Editing an antibody Fv against a glutaredoxin-like domain

The target was a glutaredoxin-like domain from Actinopolyspora: MSETATHEVTLLVRRDCPACDTAAAEIDGVCSEMGVSWSTSDVDADAELRAEYGDRVPVILVDGVEHGFWKVEPQRLRAALAR

The starting Fv, with its heavy chain (HC) and light chain (LC) each numbered sequentially, was: VH: QVQLVQSGAEVKKPGSSVKVSCKASGGTFKLSIISWVRQAPGQGLEWMGWILVLLGIANYAQKFQGRVIITADESSNTAYMELNSLKSEDTAVYYCAKSPPPFIDPSGRSANIHFSIWGQGTMVTVSS VL: DIVLTQTPLSLPVSLGDQASISCRSSQSLLDSRGNSALHWYLQKPGQSPKLLIYKGSKRKSGVPDRFSGSGSGTDFTLKISRVEAEDLGVYFCSQGITIDSITFGAGTKLELK

The predicted pose of the binder on its target:
């Protein structure tokens, strides 16, 4: 029986970003498996996000906190979402 | 551009409470930390606490633990700071300030937090 | 709690001077990723503070390049290569190395001689 608390994953992305598409597919796989909702946010639509994260897109946030960037690490993400 | 607009000045009596609002326009409110920082007349800056908006989880400076409540309403893009049991020493300008999503290390305690955007400030005067 | 000691507390200058402001921390401000959790703000008279430099040396967008931040672990410096009238005000350093304790220096007032 899963003991997963409610979590939310946000993927910070940029337009025309193949690495973002790859990360989104991997996030969708993990989140679907674990019943976790996720969404994207355009890093360039927010100057603060662009300043902090614009050089490291795609960025994975779990519950509004930076979890990883560039590539999804599925086992590490599963571990974060299982807590 | 992101702006933080705070509620108007307040005059309060000792022993009462004040609740100051901070409305964000532009940017992504739910993906932010909102801090409250105050400045007594002619003095420096004093951090009171912050809220991680997405989770609704607040952390408070030890000095204010038990007297301050920080909340956020995602639907209105507004954060609030309530300070109870007011004393004359609480007379200050109260600022809200916004930070981007943090990295928090594996210990869960270490971060790197700065205040990139500040509200205009709200003067709270406590006098009998 | 981490104490930030700013020097000087008052810095009288002439326009065009170079200015240098020091911030010393009672503890290292190096975060787990090798960045400094030390930040600089300017508060002009009658205004809210505004971010100038974050993570020790990064300029916020729109901050002129005459402002520079430098430093290591516990010792940090803000320099203004040529002071302009718009630079007058109080400069604060701040540290944000932990989630539960954020502190500021006492401020350095940059003012005309």
């Amino acid at each position: 029986m899963s003991e997963t608390a409610t979590h939310e994953v946000t993927l910070l992305v940029r337009r025309d970003c193949p690495a973002c598409d790859t990360a989104a597919a991997e996030i969708d796989g993990v989140c679907s498996e674990m019943g976790v909702s996720w969404s994207t946010s355009d890093v360039d639509a927010d100057a603060e996000l662009r300043a902090e994260y614009g050089d490291r897109v795609p960025v994975i946030l779990v519950d509004g906190v930076e979890h990883g960037f560039w590539k999804v690490e599925p086992q590490r993400l599963r571990a974060a979402l299982a807590r | 551009q992101v702006q933080l607009v705070q509620s108007g000045a307040e005059v309060k009596k000792p022993g009462s409470s004040v609740k100051v609002s901070c409305k964000a326009s532009g940017g992504t409110f739910k993906l932010s930390i909102i801090s409250w920082v105050r400045q007594a007349p002619g003095q420096g800056l004093e951090w009171m606490g912050w809220i991680l908006v997405l989770l609704g989880i607040a952390n408070y400076a030890q000095k204010f633990q038990g007297r301050v409540i920080i909340t956020a309403d995602e639907s209105s893009n507004t954060a609030y700071m309530e300070l109870n049991s007011l004393k004359s020493e609480d007379t200050a300008v109260y600022y809200c300030a916004k930070s981007p999503p943090p990295f928090i290390d594996p210990s869960g305690r270490s971060a790197n937090i700065h205040f990139s955007i500040w509200g205009q400030g709200t003067m709270v005067t406590v006098s009998s | 709690d981490i104490v930030l000691t700013q020097t000087p507390l008052s810095l009288p200058v002439s326009l065009g001077d170079q200015a240098s402001i020091s911030c010393r921390s009672s503890q290292s401000l190096l975060d787990s990723r090798g960045n400094s959790a030390l930040h600089w703000y300017l508060q002009k008279p009658g205004q809210s503070p505004k971010l100038l430099i974050y993570k020790g040396s990064k300029r916020k967008s729109g901050v002129p390049d005459r402002f520079s931040g430098s430093g290591s672990g516990t010792d940090f410096t803000l320099k203004i290569s040529r002071v302009e009238a718009e630079d007058l005000g109080v400069y604060f350093c701040s540290q944000g190395i932990t989630i539960d304790s954020i502190t500021f220096g006492a401020g350095t007032k940059l003012e005309l001689k």

All structures and binding effects described here were computed, not measured.

The first trial combined HC L52H, L55S, S99K and P100N. Leu52 grazed target Asp63, Gly64 and Val65, Leu55 rested on Asp63, Ser99 brushed Glu48, and Pro100 lay against Glu48 and Glu52. Together the edits were predicted to make a far looser binder than the starting design. The Fv could not be placed reliably on the target, so there were no contacts to explain the loss.

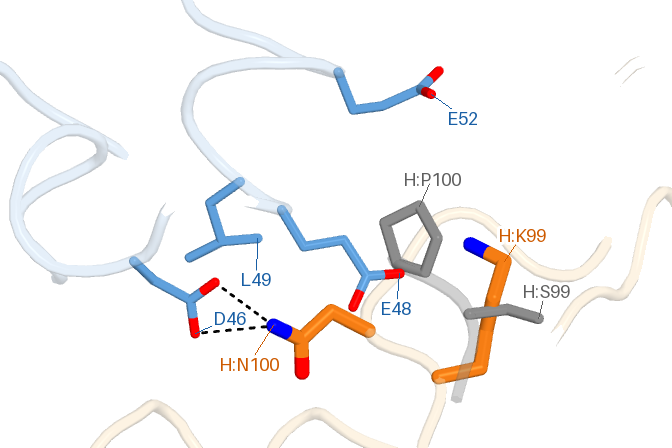
HC P100N and S99K near target Asp46, Glu48, Leu49 and Glu52, with old side chains gray, new ones orange and target residues blue. Each close-up shows one of several predicted models, with close polar atoms joined by dashes; the description keeps to bonds found in a majority of the models.

The second trial took HC S99N alone, at the CDR-H3 serine that brushed target Glu48. Here the edit lowered predicted binding. Asparagine made the same marginal contact, so the cause may have lain within the loop, perhaps in limited room for a larger side chain.

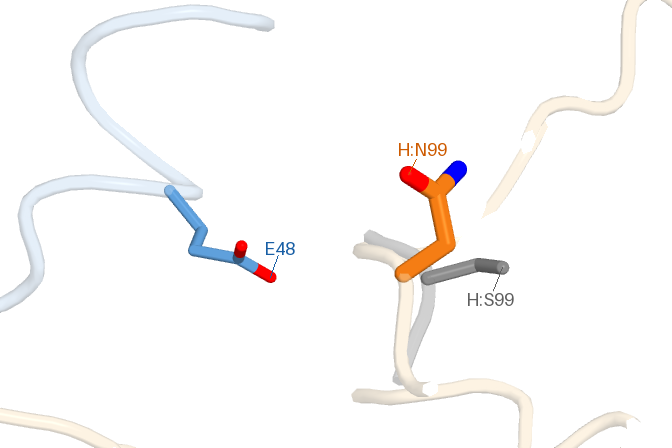
HC S99N beside target Glu48.

Next came HC P102V, at a CDR-H3 proline whose backbone hydrogen-bonded to that of target Glu66. The modeled complex suggested looser binding. Valine kept the bond, but HC Pro100 came away from target Glu52, so the proline ring may have helped hold the loop against that glutamate.

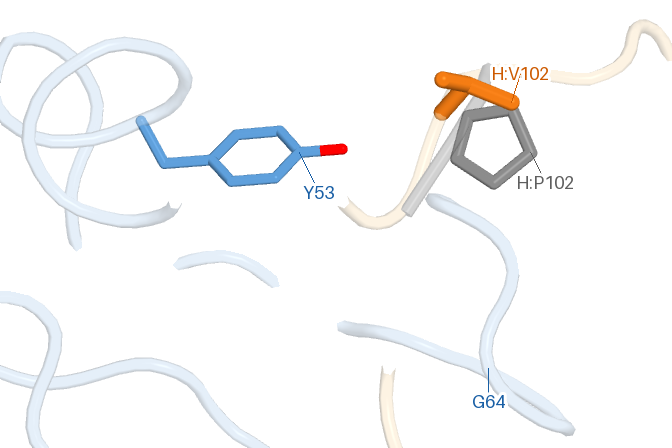
HC P102V with target Tyr53 and Gly64.

The fourth trial, HC H114R, replaced a CDR-H3 histidine that only just reached target Glu52. This variant was expected to bind more tightly, and it became the running best. Arginine formed a salt bridge with Glu52, HC Asn112 gained a hydrogen bond to the same residue, and HC Pro102 settled against target Val65. A longer, reliably positive side chain probably suited this acidic helix.

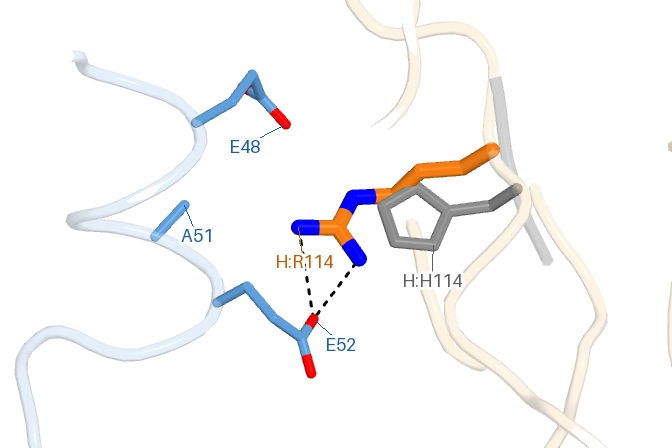
HC H114R with target Glu48, Ala51 and Glu52.

The fifth trial paired HC L54F with LC R33D. Leu54, in CDR-H2, lay against target Glu8 and Asp63, while Arg33, in CDR-L1, formed a salt bridge with target Glu66 close to the like charge of target Arg56. The computed effect was strongly unfavorable. Phenylalanine kept the leucine's contacts and added target Gly64, but aspartate held no stable contact. Losing the bridge and placing an acid near Glu66 was a plausible cause, though neither edit was tested alone.

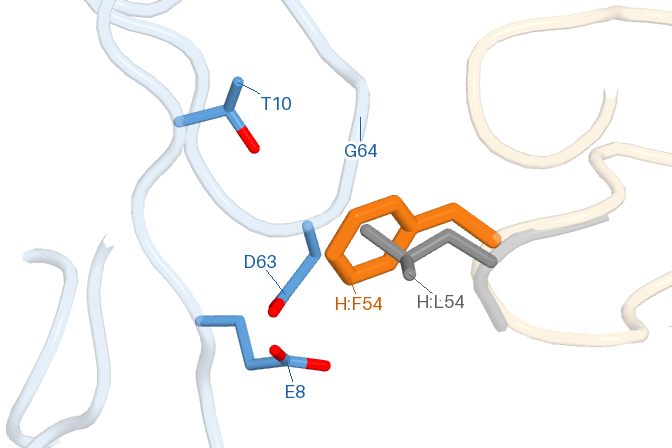
HC L54F with target Glu8, Thr10, Asp63 and Gly64.

The sixth trial brought HC K30Y, L52H, F103Y and S116L. Lys30 had a salt bridge to target Glu8, Leu52 skimmed the target around Gly64, Phe103 leaned on Glu66, and Ser116 hydrogen-bonded to Glu48. Predicted affinity trailed the running best by a wide margin. His52 gained a hydrogen bond to the Gly64 backbone and Tyr103 stayed on Glu66, but Tyr30 merely grazed target Thr10 and Ser39, and Leu116 met Glu48 without a hydrogen bond. Depriving the target's acids of polar partners may have outweighed the gain.

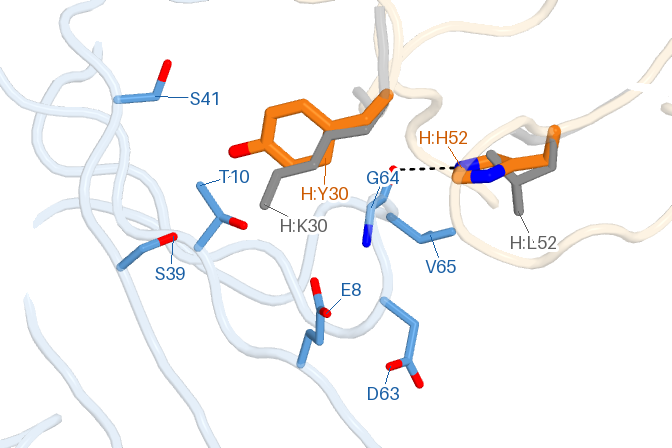
HC L52H and K30Y near target Glu8, Thr10, Ser39 and Gly64.

In the seventh trial, HC L54A and L55R replaced neighboring leucines that both touched target Asp63, with Leu54 also reaching Glu8. The pair was predicted to make a tighter binder and was carried forward. Alanine retained only Asp63, while arginine hydrogen-bonded to the backbone of target Val62 and Asp63 and lay along Asp63 and Val65. Arginine is a good donor to exposed carbonyls, and a smaller neighbor may have given it room, but their contributions could not be separated.

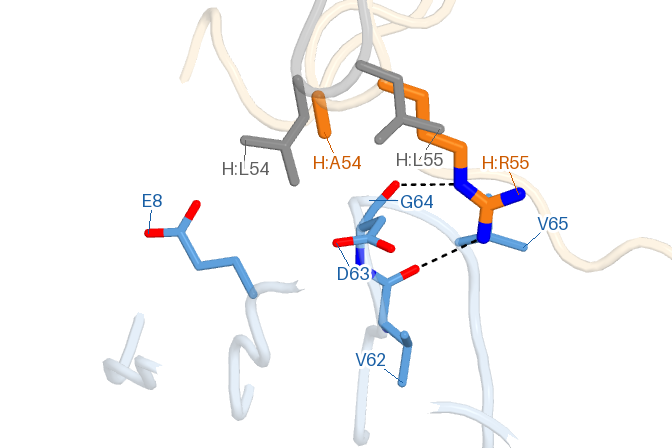
HC L55R and L54A with target Glu8, Val62, Asp63 and Val65.

The eighth trial combined HC S99F, I104G and S116P with LC R33S. Both HC serines touched target Glu48, Ser99 only lightly, while Ile104 covered target Val65 and Arg33 paired with Glu66. Modeling suggested much looser binding than the running best and gave no dependable arrangement of the complex. Removing hydrophobic and charged partners or distorting CDR-H3 could each have contributed.

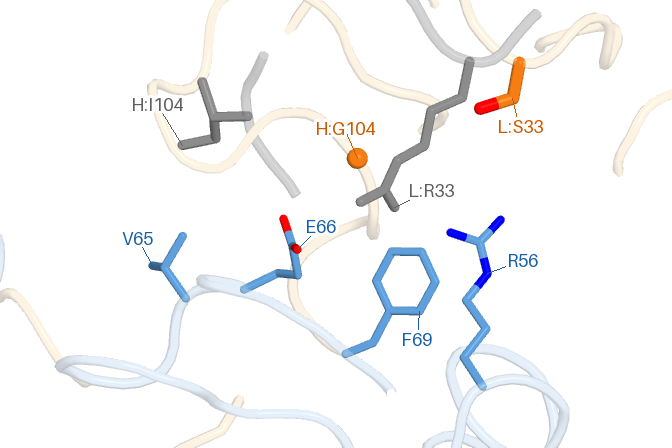
LC R33S and HC I104G with target Arg56, Val65, Glu66 and Phe69.

The ninth trial made HC G27H, L31I and R114K along with LC Y54W. In CDR-H1, Gly27 grazed target Asp46 and Leu31 sat on Thr10 and Leu61. Arg114 bridged to target Glu52, and the framework Tyr54 just reached target Ala51. The variant was expected to bind more tightly and became the running best. Ile31 now lay against target Leu49, Leu61 and Gly64, Trp54 covered Ala51 and Glu52, Lys114 kept the salt bridge, and His27 made no lasting contact. Better packing by the isoleucine and the broad indole seemed a likely explanation, although no edit was isolated.

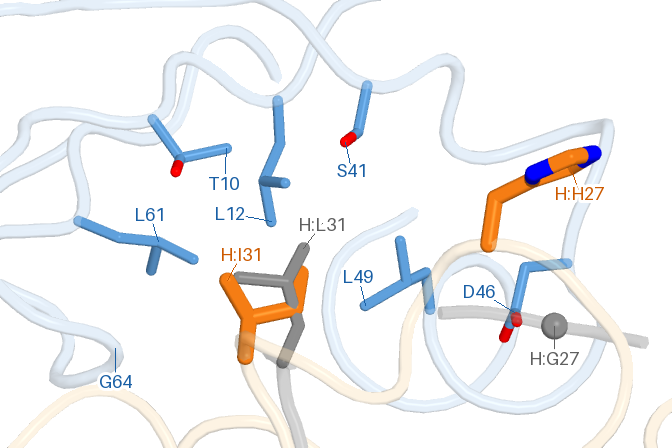
HC L31I and G27H near target Thr10, Asp46, Leu49, Leu61 and Gly64.

The tenth trial paired HC P102R with HC K114Y. Pro102 touched target Val65 and bonded to the Glu66 backbone, while Lys114 paired with target Glu52. The computed effect was essentially nil, and the running best stood. Arg102 kept the backbone bond and took over the salt bridge to Glu52, to which Tyr114 now hydrogen-bonded. Supplying the charge from another position may have offset the loss of both proline and lysine.

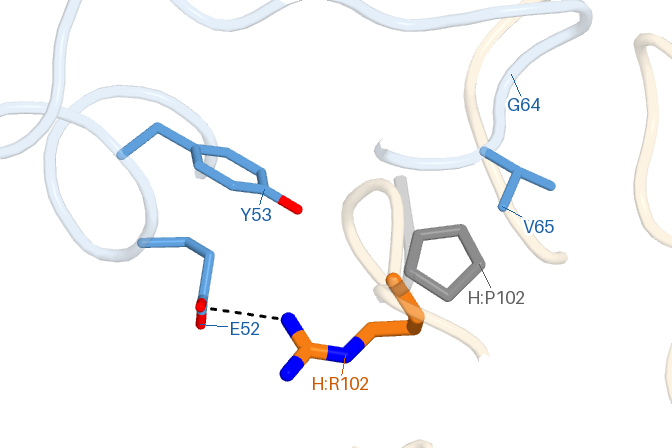
HC P102R with target Glu52, Tyr53, Gly64 and Val65.

In the eleventh trial, HC F103M and N112L replaced the ring lying on target Glu66 and the amide hydrogen-bonded to target Glu52. Predicted affinity fell far short of the running best. Both new side chains still touched their partners, but leucine could offer the carboxylate no hydrogen bond, and flexible methionine may have been a poor substitute for a flat ring.

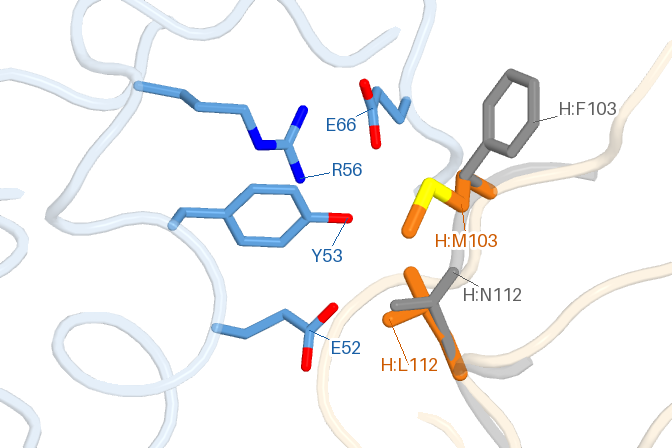
HC F103M and N112L with target Glu52, Tyr53, Arg56 and Glu66.

The twelfth trial combined HC T28V, R55M and P100V with LC R33H. Thr28 hydrogen-bonded to target Asp46 and Arg55 to the target backbone, Pro100 rested on Glu48 and Glu52, and Arg33 bridged to Glu66. These edits were predicted to make a much looser binder. Val100 added contact with target Leu49, but Val28 and Met55 made no hydrogen bonds, His33 had no settled contact, and HC Lys98 lost its salt bridge to Glu48. The extra packing presumably could not repay those polar losses.

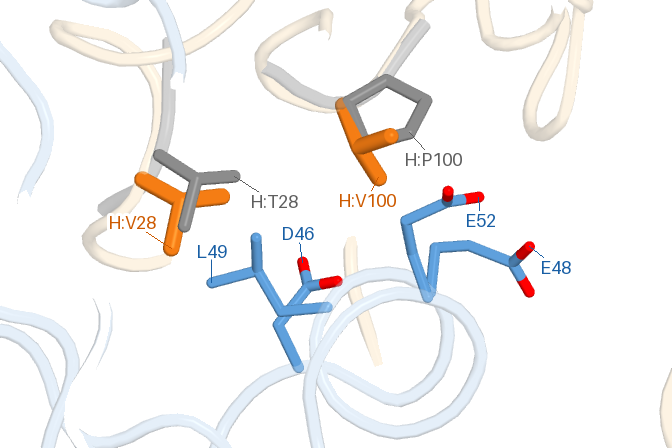
HC P100V and T28V with target Asp46, Glu48, Leu49 and Glu52.

The thirteenth trial, HC I33V, shortened a CDR-H1 residue that had no consistent contact with the target. Here predicted binding held about steady, and the edit was not kept. Valine did not engage the target either, so the missing methyl group probably mattered little.

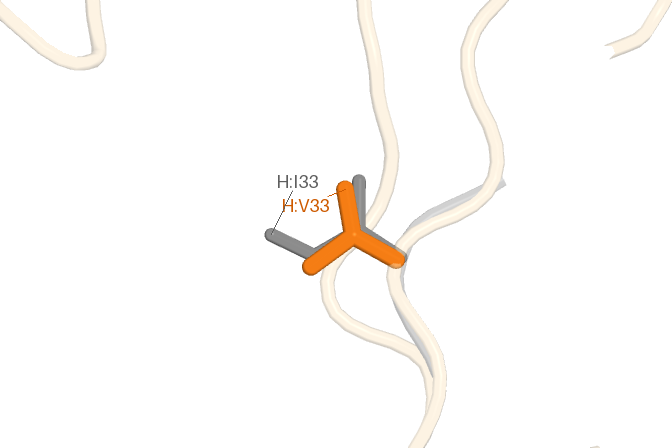
HC I33V, with no target residue near enough to be drawn.

The fourteenth trial, HC S116G, removed a side chain that touched and hydrogen-bonded to target Glu48. The modeled complex suggested little change in binding, and the running best stayed. Glycine only skimmed Glu48, which implied that the serine's hydrogen bond was dispensable and was unlikely by itself to explain the sixth trial.

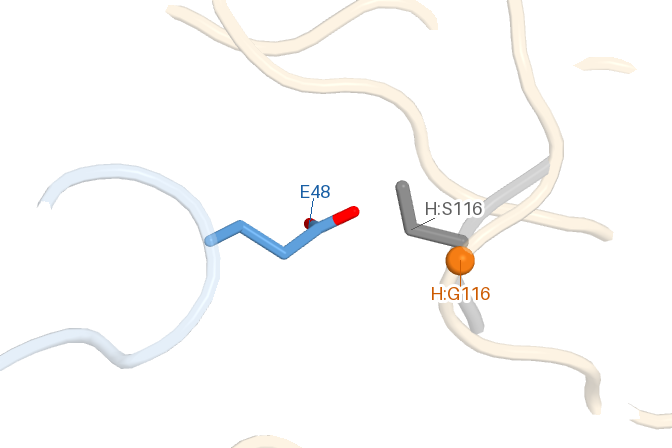
HC S116G beside target Glu48.

The fifteenth trial, HC P101G, replaced a CDR-H3 proline nestled among target Leu49, Tyr53 and Leu61, its backbone hydrogen-bonded to Tyr53. The variant was expected to bind less tightly than the running best. Glycine kept the bond but lost the packing, and HC Arg55 traded its backbone bonds and Val65 contact for a salt bridge with target Asp63. The proline probably both filled a hydrophobic patch and stiffened the loop.

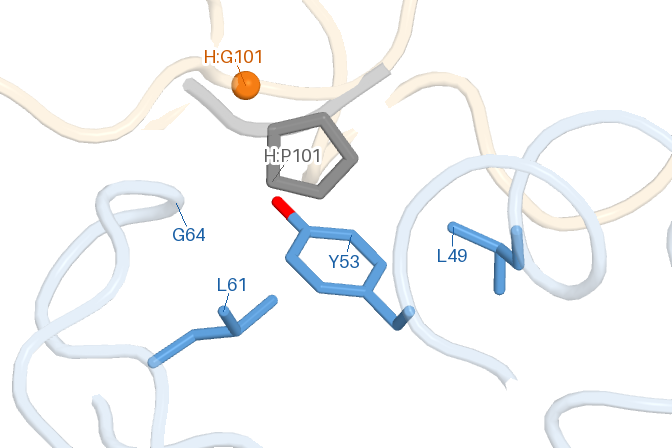
HC P101G with target Leu49, Tyr53, Leu61 and Gly64.

The best design overall came from the ninth trial and carried HC G27H, L31I, L54A, L55R and H114K with LC Y54W. Its interface was modeled with confidence, and it was predicted to bind far better than the start. Its sequence was: VH: QVQLVQSGAEVKKPGSSVKVSCKASGHTFKISIISWVRQAPGQGLEWMGWILVARGIANYAQKFQGRVIITADESSNTAYMELNSLKSEDTAVYYCAKSPPPFIDPSGRSANIKFSIWGQGTMVTVSS VL: DIVLTQTPLSLPVSLGDQASISCRSSQSLLDSRGNSALHWYLQKPGQSPKLLIWKGSKRKSGVPDRFSGSGSGTDFTLKISRVEAEDLGVYFCSQGITIDSITFGAGTKLELK

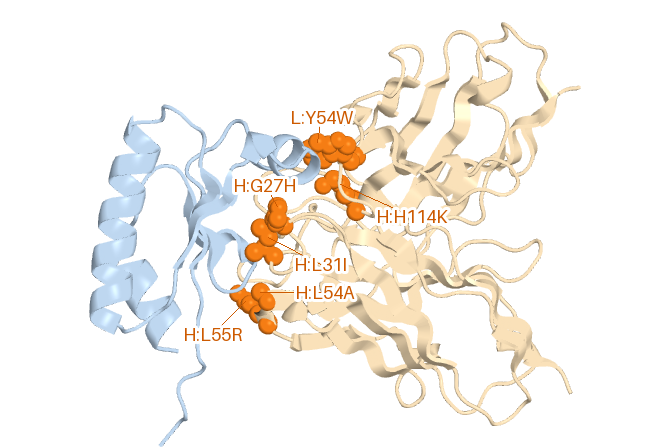
The whole final complex, with the target pale blue, the binder pale orange and side chains that differ from the start as orange spheres.

The predictions favored a binder that met this target's acids with positive charges and hydrogen-bond donors. The clearest case was target Glu52, served by arginine or lysine at HC 114 alongside HC Asn112 and LC Lys55. Elsewhere, HC Lys30 paired with target Glu8, HC Lys98 with Glu48, HC Thr28 with Asp46 and LC Arg33 with Glu66, while HC Arg55, beside a small residue at HC 54, held the target backbone at Val62 and Asp63.

They also favored compact hydrophobic side chains, HC Pro101 and Ile31, on the target patch around Leu49 and Leu61. HC Pro102, Phe103 and Ile104 followed the target strand at Val65 and Glu66, and a broad aromatic at LC 54 covered Ala51 and Glu52. The modeling argued against glycine at HC 101, valine at HC 102 and larger residues at HC 99. On the less certain evidence of combined edits, it also argued against removing LC Arg33 or trading the polar residues at HC 28, 30, 55 and 112 for hydrophobic ones, whereas HC 33 and 116 could each be trimmed at little predicted cost.